Designing an antibody Fv against an AraC family regulator

The target is an AraC family transcriptional regulator from Eubacteriales, possibly a single domain of it: MRYISQHYKENITLEEIAAICALSPSYFSRILKKEVGVNFIGYLNALKIDKAKEMLISSNDTINNISLELGFNNSGYFIKTFKKLTGVTPKIYREQISREN

The starting Fv, numbered sequentially along each chain (H: heavy, L: light; target residues take no prefix): VH: QVQLRESGPGLVKPSQTLSLTCTVSGDSVSSSGYLWNWIRQRPGRGLEWIGYISYSGSAYYNPSLRSRIAISLETAKNQLSLRLSSVSAADTAIYYCARGESFLGIPFFPGPIDFWGQGTLVTVSS VL: DIQMTQSPSSLSASVGDRVTITCRASHNINIRLNWYQQKPGKAPKLLIYAASNLESGVPSRFSGSGSRTDFTLTISSLQPEDFAAYYCQQSVPFSYTFGQGTRLEIK

Modelled complex:
């Protein structure tokens, strides 16, 4: 995926994506919620968490380093967001996948 | 590597519905972030985008053709389909299916079209 | 509705020439512009994406530039296999729009 892997660290804003396309930020946000079911920040977090799952499985990188690589400002917010979307902490997720494999 | 192949009748009568299928191999039509396009080229003319359906099932159509188009996915067969209703001689064209990327995986935000089928000629004639 | 206008509609050039094709959008499309090559009887092939990024496997003699409304495809030294039609295409939200195409012929 040409764009997704490059954008994890950039923390692209709603204003930046609106500038990439000919839409106002409020209109883009409304359409995104209508078509995808979540607001822009929630959408980006879901993408980052899906990538985090891959990184937890494919490497022994620390939770803090994974958080930074994905553009989270602090690991506490990353851990909270990961648990909200997956049901478990990143540490438990890595441990559960290791046992099942 | 992903490959796409169009199939369907080469001859359709005026006022009938043109129906085409595109079989995808080497990747899943449900793979995140991909857009599955239909594009046509009338004789002696340039490329015309018909529409696409995203990996998640959201469809977007050329406004000039919207009322006559239906695009769908058949994930169990790894296929996409095109139905174009009420055809006339103006719908005679080579029809391509093609894979595009989306920006950030957003279904309504298209990106480059990187893999194309070989195309299939559909002639509309009585 | 975003319209894409290519110039010229056709041109003839010799092997080794520098060739330039332009594309103008009716609206600001930022860098959401792609270029395709179509050889006779074949499907189109992606050359350039996001205005200036060379697709993998495309020769380095191809380059793209521009932003907002004015875009250029350049072939720095024309080769015999570059005989083709060339299309620009916008990819902003909700649609694709192709330019009308440019036919490149060798003298």
């Amino acid at each position: 995926m040409r764009y997704i892997s490059q954008h994890y660290k950039e923390n692209i804003t709603l204003e930046e994506i609106a500038a990439i396309c000919a839409l106002s930020p409020s209109y883009f946000s409304r359409i995104l919620k209508k078509e995808v079911g979540v607001n822009f920040i929630g959408y980006l977090n879901a993408l980052k968490i899906d990538k985090a799952k891959e990184m937890l499985i494919s490497s022994n990188d620390t939770i803090n380093n994974i958080s930074l690589e994905l553009g989270f400002n602090n690991s506490g917010y990353f851990i909270k967001t990961f648990k909200k979307l997956t049901g478990v902490t990143p540490k438990i997720y890595r441990e559960q996948i290791s046992r099942e494999n | 590597q992903v490959q796409l192949r169009e199939s369907g009748p080469g001859l359709v009568k005026p006022s009938q519905t043109l129906s085409l299928t595109c079989t995808v191999s080497g990747d899943s039509v449900s793979s995140s972030g991909y857009l599955w396009n239909w594009i046509r080229q009338r004789p002696g003319r340039g490329l015309e985008w018909i529409g696409y359906i995203s990996y998640s099932g959201s469809a977007y159509y050329n406004p000039s053709l919207r009322s006559r188009i239906a695009i769908s996915l058949e994930t169990a067969k790894n296929q996409l389909s095109l139905r174009l209703s009420s055809v006339s001689a103006a719908d005679t064209a080579i029809y391509y299916c093609a894979r595009g990327e989306s920006f950030l995986g957003i279904p309504f935000f298209p990106g480059p079209i990187d893999f194309w089928g070989q195309g299939t000629l559909v002639t509309v004639s009585s | 509705d975003i319209q894409m206008t290519q110039s010229p509609s056709s041109l003839s050039a010799s092997v080794g020439d520098r060739v330039t094709i332009t594309c103008r959008a009716s609206h600001n499309i930022n860098i959401r512009l792609n270029w395709y090559q179509q050889k006779p009887g074949k499907a189109p092939k992606l050359l350039i994406y996001a205005a200036s990024n060379l697709e993998s496997g495309v020769p380095s003699r191809f380059s793209g530039s521009g932003s907002r409304t004015d875009f250029t495809l350049t072939i720095s030294s024309l080769q015999p296999e570059d005989f083709a039609a060339y299309y620009c295409q916008q990819s902003v939200p909700f649609s694709y729009t192709f330019g009308q195409g440019t036919r490149l012929e060798i003298k």

Nothing here is measured in an assay; all structures and effects on binding are computed predictions.

Problem. Would the L:Tyr49→Val variant outcompete the starting Fv for the target?

Solution. Plausibly not; they are predicted to be evenly matched. This framework tyrosine rests against Arg2, whereas the shorter valine makes no lasting contact. The H:Asp114 salt bridge to Arg2 also disappears, suggesting that some contacts around this arginine are dispensable. The starting Fv remains the parent sequence, the best design so far.

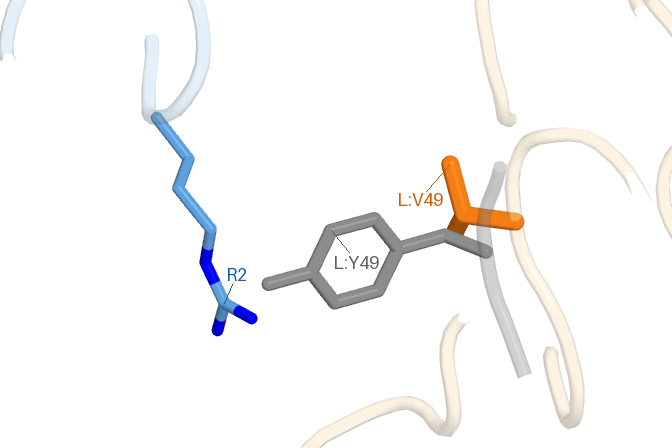
L:Tyr49→Val beside Arg2, with the old side chain gray, the new one orange and target residues blue. These views use one predicted model apiece and draw its polar contacts as dashes; some don't hold up in repeat predictions, and the text doesn't count them.

Problem. Is the H:Ile106→Trp variant a weaker or stronger partner for the target?

Solution. Far weaker, the prediction suggests. In CDR-H3, the third heavy-chain binding loop, the isoleucine nestles against Leu32 and Tyr43. The variant cannot be placed reliably, so its contacts are unknown, but tryptophan may be too bulky to fit between these helical residues. The parent sequence stands.

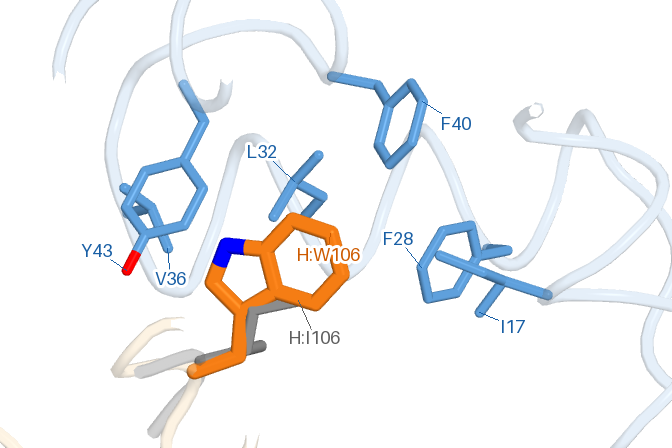
H:Ile106→Trp among Phe28, Leu32, Val36 and Tyr43.

Problem. How would you describe the impact of H:Gly33→Leu with H:Phe108→Leu on binding?

Solution. Most likely very negative, as modelled. H:Gly33 in CDR-H1 only grazes Met1, while H:Phe108 in CDR-H3 lies against Phe28, Ile31, Leu32 and Glu35. No dependable complex emerges, and the pair is dropped. Losing the broad aromatic ring is a reasonable suspect, but so is adding bulk at the glycine.

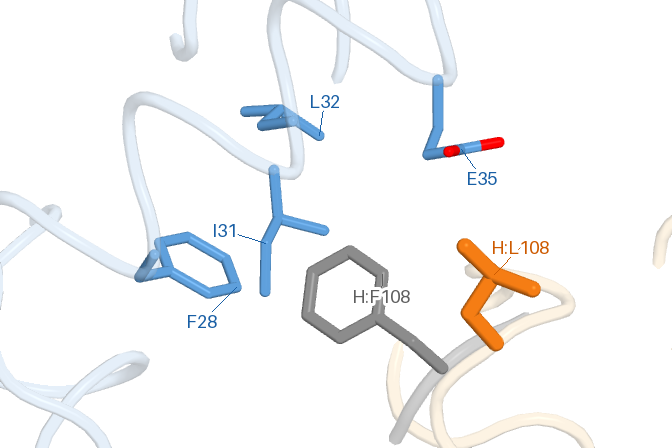
H:Phe108→Leu with Phe28, Ile31, Leu32 and Glu35.

Problem. Should the combination of H:Ile106→Thr and H:Asp114→Tyr be avoided?

Solution. Yes, predicted binding drops sharply, and the variant's position is uncertain. Within CDR-H3, threonine brings a hydroxyl to a greasy contact with Leu32 and Tyr43, and tyrosine removes a charge that pairs with Arg2. Either could be responsible, and neither is kept.

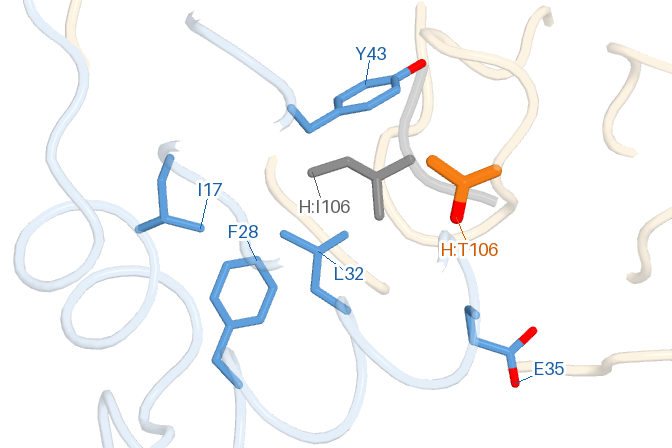
H:Ile106→Thr near Phe28, Leu32 and Tyr43.

Problem. Would the L:Asn30→Ile variant outcompete the parent sequence?

Solution. No, it is predicted to lose by a wide margin. The asparagine, in CDR-L1, leans on Ile20. Isoleucine might seem a natural partner for that nonpolar residue, yet it yields no trustworthy bound structure. The contacts do not explain why, and asparagine stays.

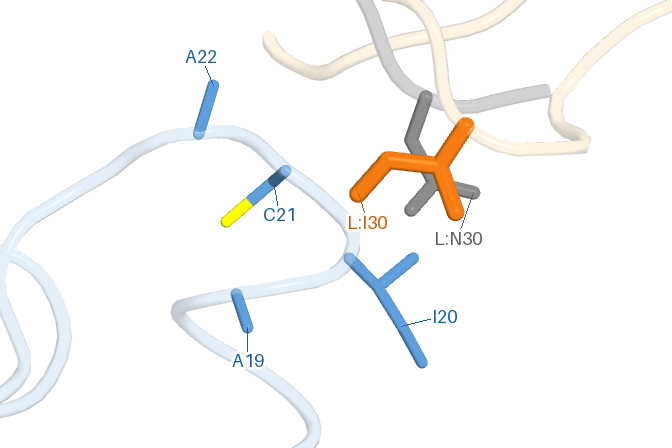
L:Asn30→Ile beside Ala19, Ile20, Cys21 and Ala22.

Problem. Does H:Gly105→Leu with H:Asp114→Glu make a weaker or stronger partner?

Solution. Weaker, it appears from the prediction. Leucine keeps the glycine's backbone hydrogen bond to Tyr43 and adds contacts with Met1, Ile4 and Leu47, while glutamate preserves the salt bridge to Arg2. Elsewhere in CDR-H3, however, H:Phe103 leaves Ile12 and H:Phe109 leaves Ile17. One or both larger side chains may disturb the loop's fit, and the pair is set aside.

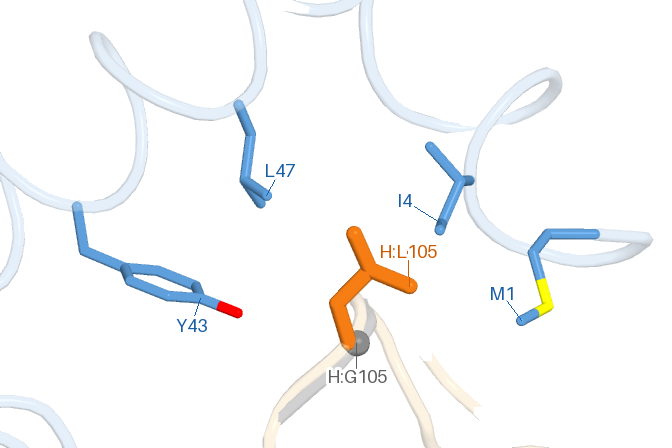
H:Gly105→Leu with Met1, Ile4, Tyr43 and Leu47.

Problem. What is the impact of L:Tyr49→Met on binding?

Solution. Most likely negative, by the computation. Where tyrosine rests on Arg2, the flexible methionine only brushes Arg2 and Tyr3, and H:Glu101 shifts its packing from Met1 and Arg2 to Tyr3. Since valine is tolerated here, that rearrangement may matter more than the missing ring. The parent sequence is unchanged.

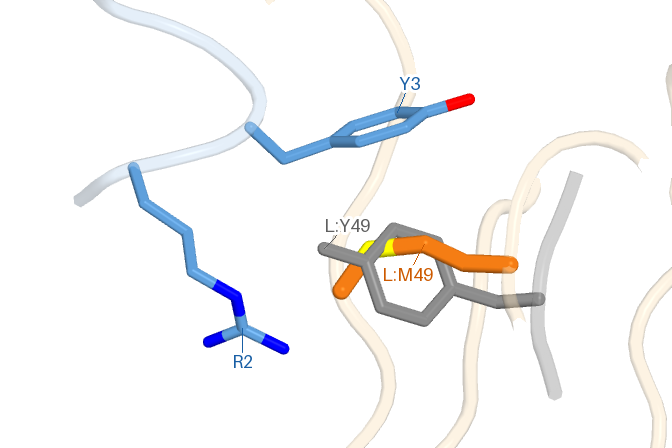
L:Tyr49→Met next to Arg2 and Tyr3.

Problem. Should H:Phe109→His be avoided?

Solution. Yes, binding is expected to fall steeply. This CDR-H3 phenylalanine covers Ile17, Ile20 and Cys21, a nonpolar patch on a helix. With histidine, no convincing arrangement is found. Its smaller, polar ring probably pays to shed water without finding a good hydrogen-bond partner, and the swap is discarded.

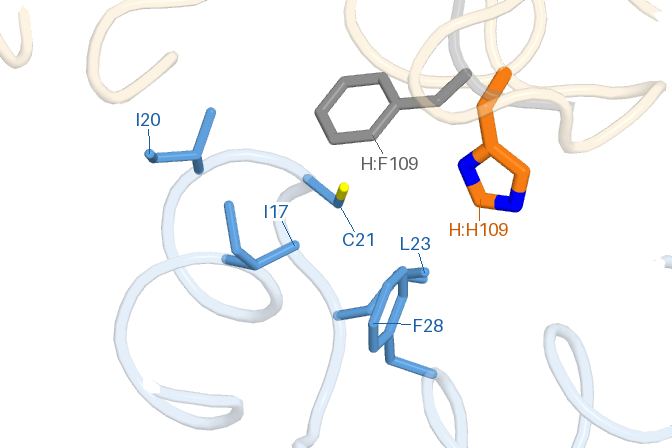
H:Phe109→His among Ile17, Ile20, Cys21 and Phe28.

Problem. Would the L:Arg32→Leu variant outcompete the parent sequence?

Solution. Yes, the prediction is that it would. Arginine in CDR-L1 touches Ile20; leucine engages both Ile20 and Cys21. Elsewhere H:Ile106 gains Phe28 and L:Ala50 gains Tyr3, although H:Phe109 loses Ile20 and L:Phe94 loses Leu23. A nonpolar side chain plausibly suits this greasy patch better than a charged one. This variant becomes the parent sequence.

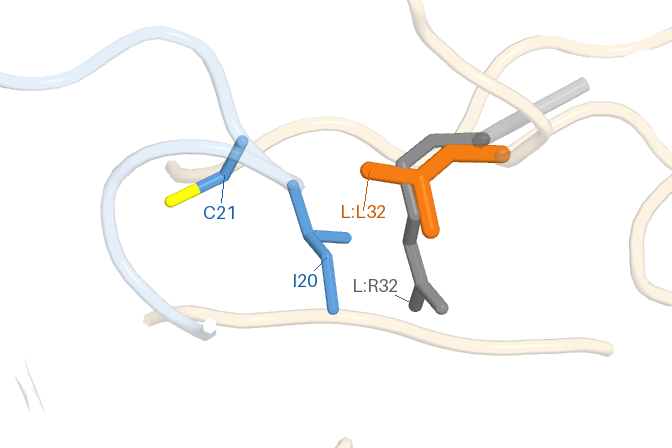
L:Arg32→Leu with Ile20 and Cys21.

Problem. Is the variant with H:Ser102→Gly and L:Tyr49→Asn a weaker or stronger partner?

Solution. Stronger, it appears in the modelling. Neither serine nor glycine at this CDR-H3 position holds a lasting contact, and asparagine only skims the Arg2 that tyrosine rests on. Nearby, H:Leu104 gains Ile17 while H:Phe103 loses Ile12. Glycine may let the loop settle differently, but this round cannot credit either swap alone. Both join the parent sequence.

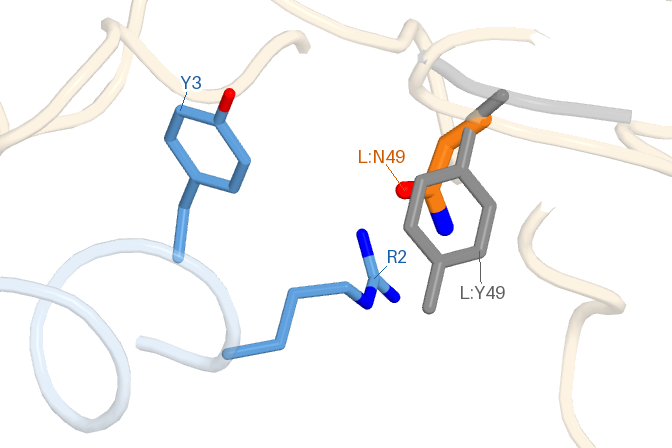
L:Tyr49→Asn beside Arg2 and Tyr3.

Problem. How would you describe the impact of H:Phe103→Pro with H:Leu104→Ser?

Solution. Strongly negative, according to the prediction. In CDR-H3, the phenylalanine meets Tyr3, His7 and Ile17, while the leucine meets Ile4, Ile17 and Leu47 and hydrogen-bonds to Tyr43 through its backbone. The variant has no reliable placement. Lost nonpolar surface, proline's constraint on the backbone, or both could be the cause. Neither swap is kept.

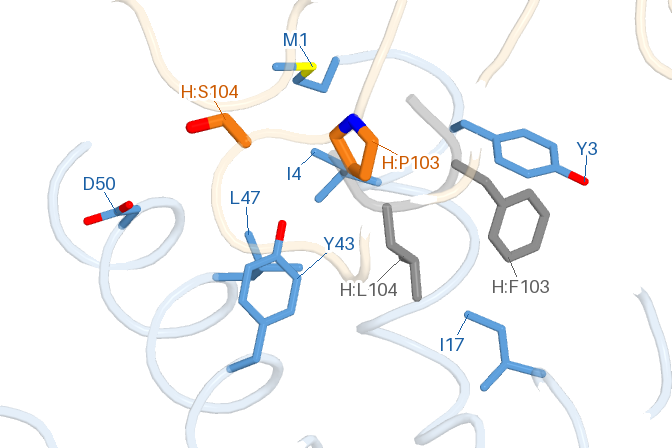
H:Phe103→Pro and H:Leu104→Ser, laid onto the parent sequence's pose, near Tyr3, Ile4, Ile17, Tyr43 and Leu47.

Problem. Should H:Tyr60→Ile be avoided?

Solution. Yes, computed binding drops a long way. The CDR-H2 tyrosine hydrogen-bonds to Glu35, which an isoleucine side chain cannot do. How the variant would sit is unresolved, but the tyrosine's hydroxyl and reach probably matter, and it stays.

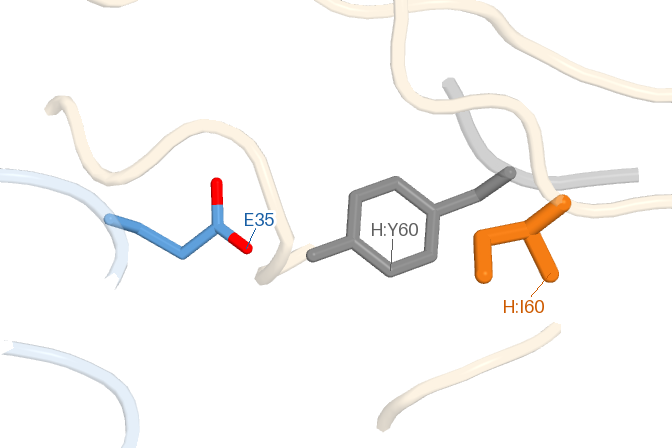
H:Tyr60→Ile near Glu35.

Problem. Would the H:Phe109→Asp variant outcompete the parent sequence?

Solution. No, it is expected to lose heavily. The ring now contacts Ile17, Cys21 and Phe28, and aspartate holds on to none of them. The Fv shifts, with H:Phe103 leaving Ile17 and H:Leu104 leaving Leu47. Together with the histidine round, this suggests a site that needs a large nonpolar group. Phenylalanine is retained.

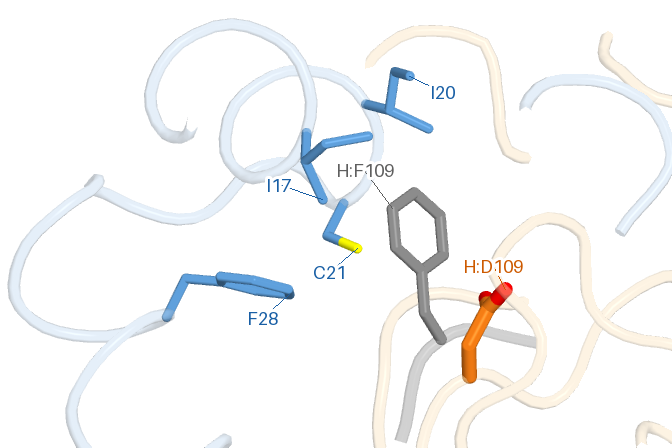
H:Phe109→Asp with Ile17, Ile20, Cys21 and Phe28.

Problem. Does H:Leu104→Ser with L:Glu55→Leu give a weaker or stronger partner?

Solution. Much weaker, as predicted here, with no credible bound arrangement. Serine lacks the bulk that meets Ile4, Ile17 and Leu47, and the CDR-L2 swap removes a salt bridge to Arg2. Both rounds containing this serine fare badly, but neither tests it alone. The parent sequence holds.

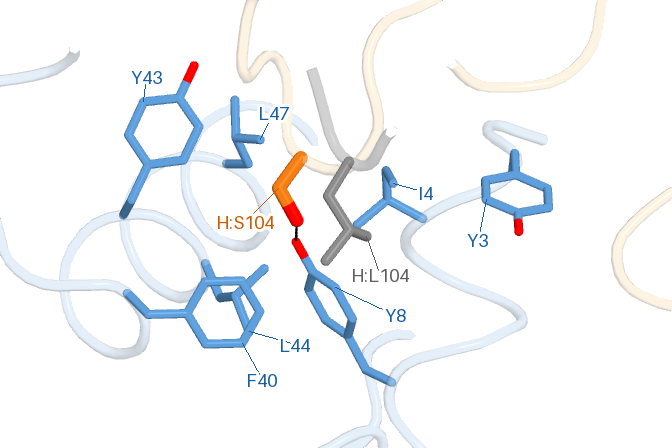
H:Leu104→Ser among Tyr3, Ile4, Tyr43 and Leu47.

Problem. What impact does L:Pro93→Ile have on binding?

Solution. Most likely a negative one, as modelled. Both residues contact Cys21 and Leu23 from CDR-L3, but with isoleucine the Fv moves: H:Phe103 trades Tyr3 for Ile4 and Ile12, and H:Leu104 loses Ile4. Proline's compact, rigid ring may help set the binding geometry, and it is kept.

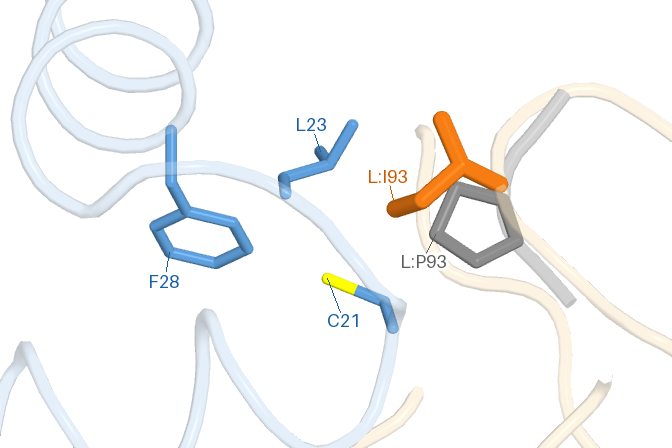
L:Pro93→Ile beside Cys21, Leu23 and Phe28.

The best design overall carries L:Arg32→Leu, H:Ser102→Gly and L:Tyr49→Asn. It is predicted to bind far better than the starting Fv, with moderate confidence in its modelled interface.

Its sequence is: VH: QVQLRESGPGLVKPSQTLSLTCTVSGDSVSSSGYLWNWIRQRPGRGLEWIGYISYSGSAYYNPSLRSRIAISLETAKNQLSLRLSSVSAADTAIYYCARGEGFLGIPFFPGPIDFWGQGTLVTVSS VL: DIQMTQSPSSLSASVGDRVTITCRASHNINILLNWYQQKPGKAPKLLINAASNLESGVPSRFSGSGSRTDFTLTISSLQPEDFAAYYCQQSVPFSYTFGQGTRLEIK

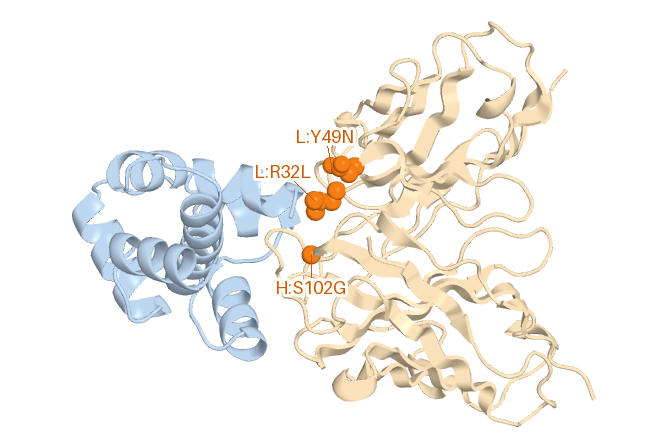
The whole final complex, with the target pale blue, the binder pale orange and side chains that differ from the start as orange spheres.

What, then, does this target want? The predictions favor a nonpolar CDR-H3 spread across its helices: aromatic rings at H:Phe103 by Tyr3 and Ile17, H:Phe108 by Phe28 and Ile31, and H:Phe109 by Ile17 and Cys21, with medium aliphatic side chains at H:Leu104 by Leu47 and H:Ile106 by Leu32. The case is clearest for H:Ile106 and H:Phe109, where single swaps are tested. The light chain extends this surface with L:Leu32 against Ile20 and Cys21, and L:Pro93 against Cys21 and Leu23.

Around that core, the favored design offers hydrogen bonds to Glu35 from H:Tyr60 and H:Ser58, backbone hydrogen bonds to Tyr43 from H:Leu104 and H:Gly105, and acidic partners for Arg2 in H:Glu101, H:Asp114 and L:Glu55, though not every salt bridge appears essential. H:Gly102 and L:Asn49 are supported only as a pair.

The predictions argue against polar or charged replacements for H:Phe109, tryptophan in place of H:Ile106 and methionine at light-chain position 49. They also discourage adding hydrophobic side chains indiscriminately, since isoleucine lowers predicted binding in place of L:Asn30, H:Tyr60 or L:Pro93.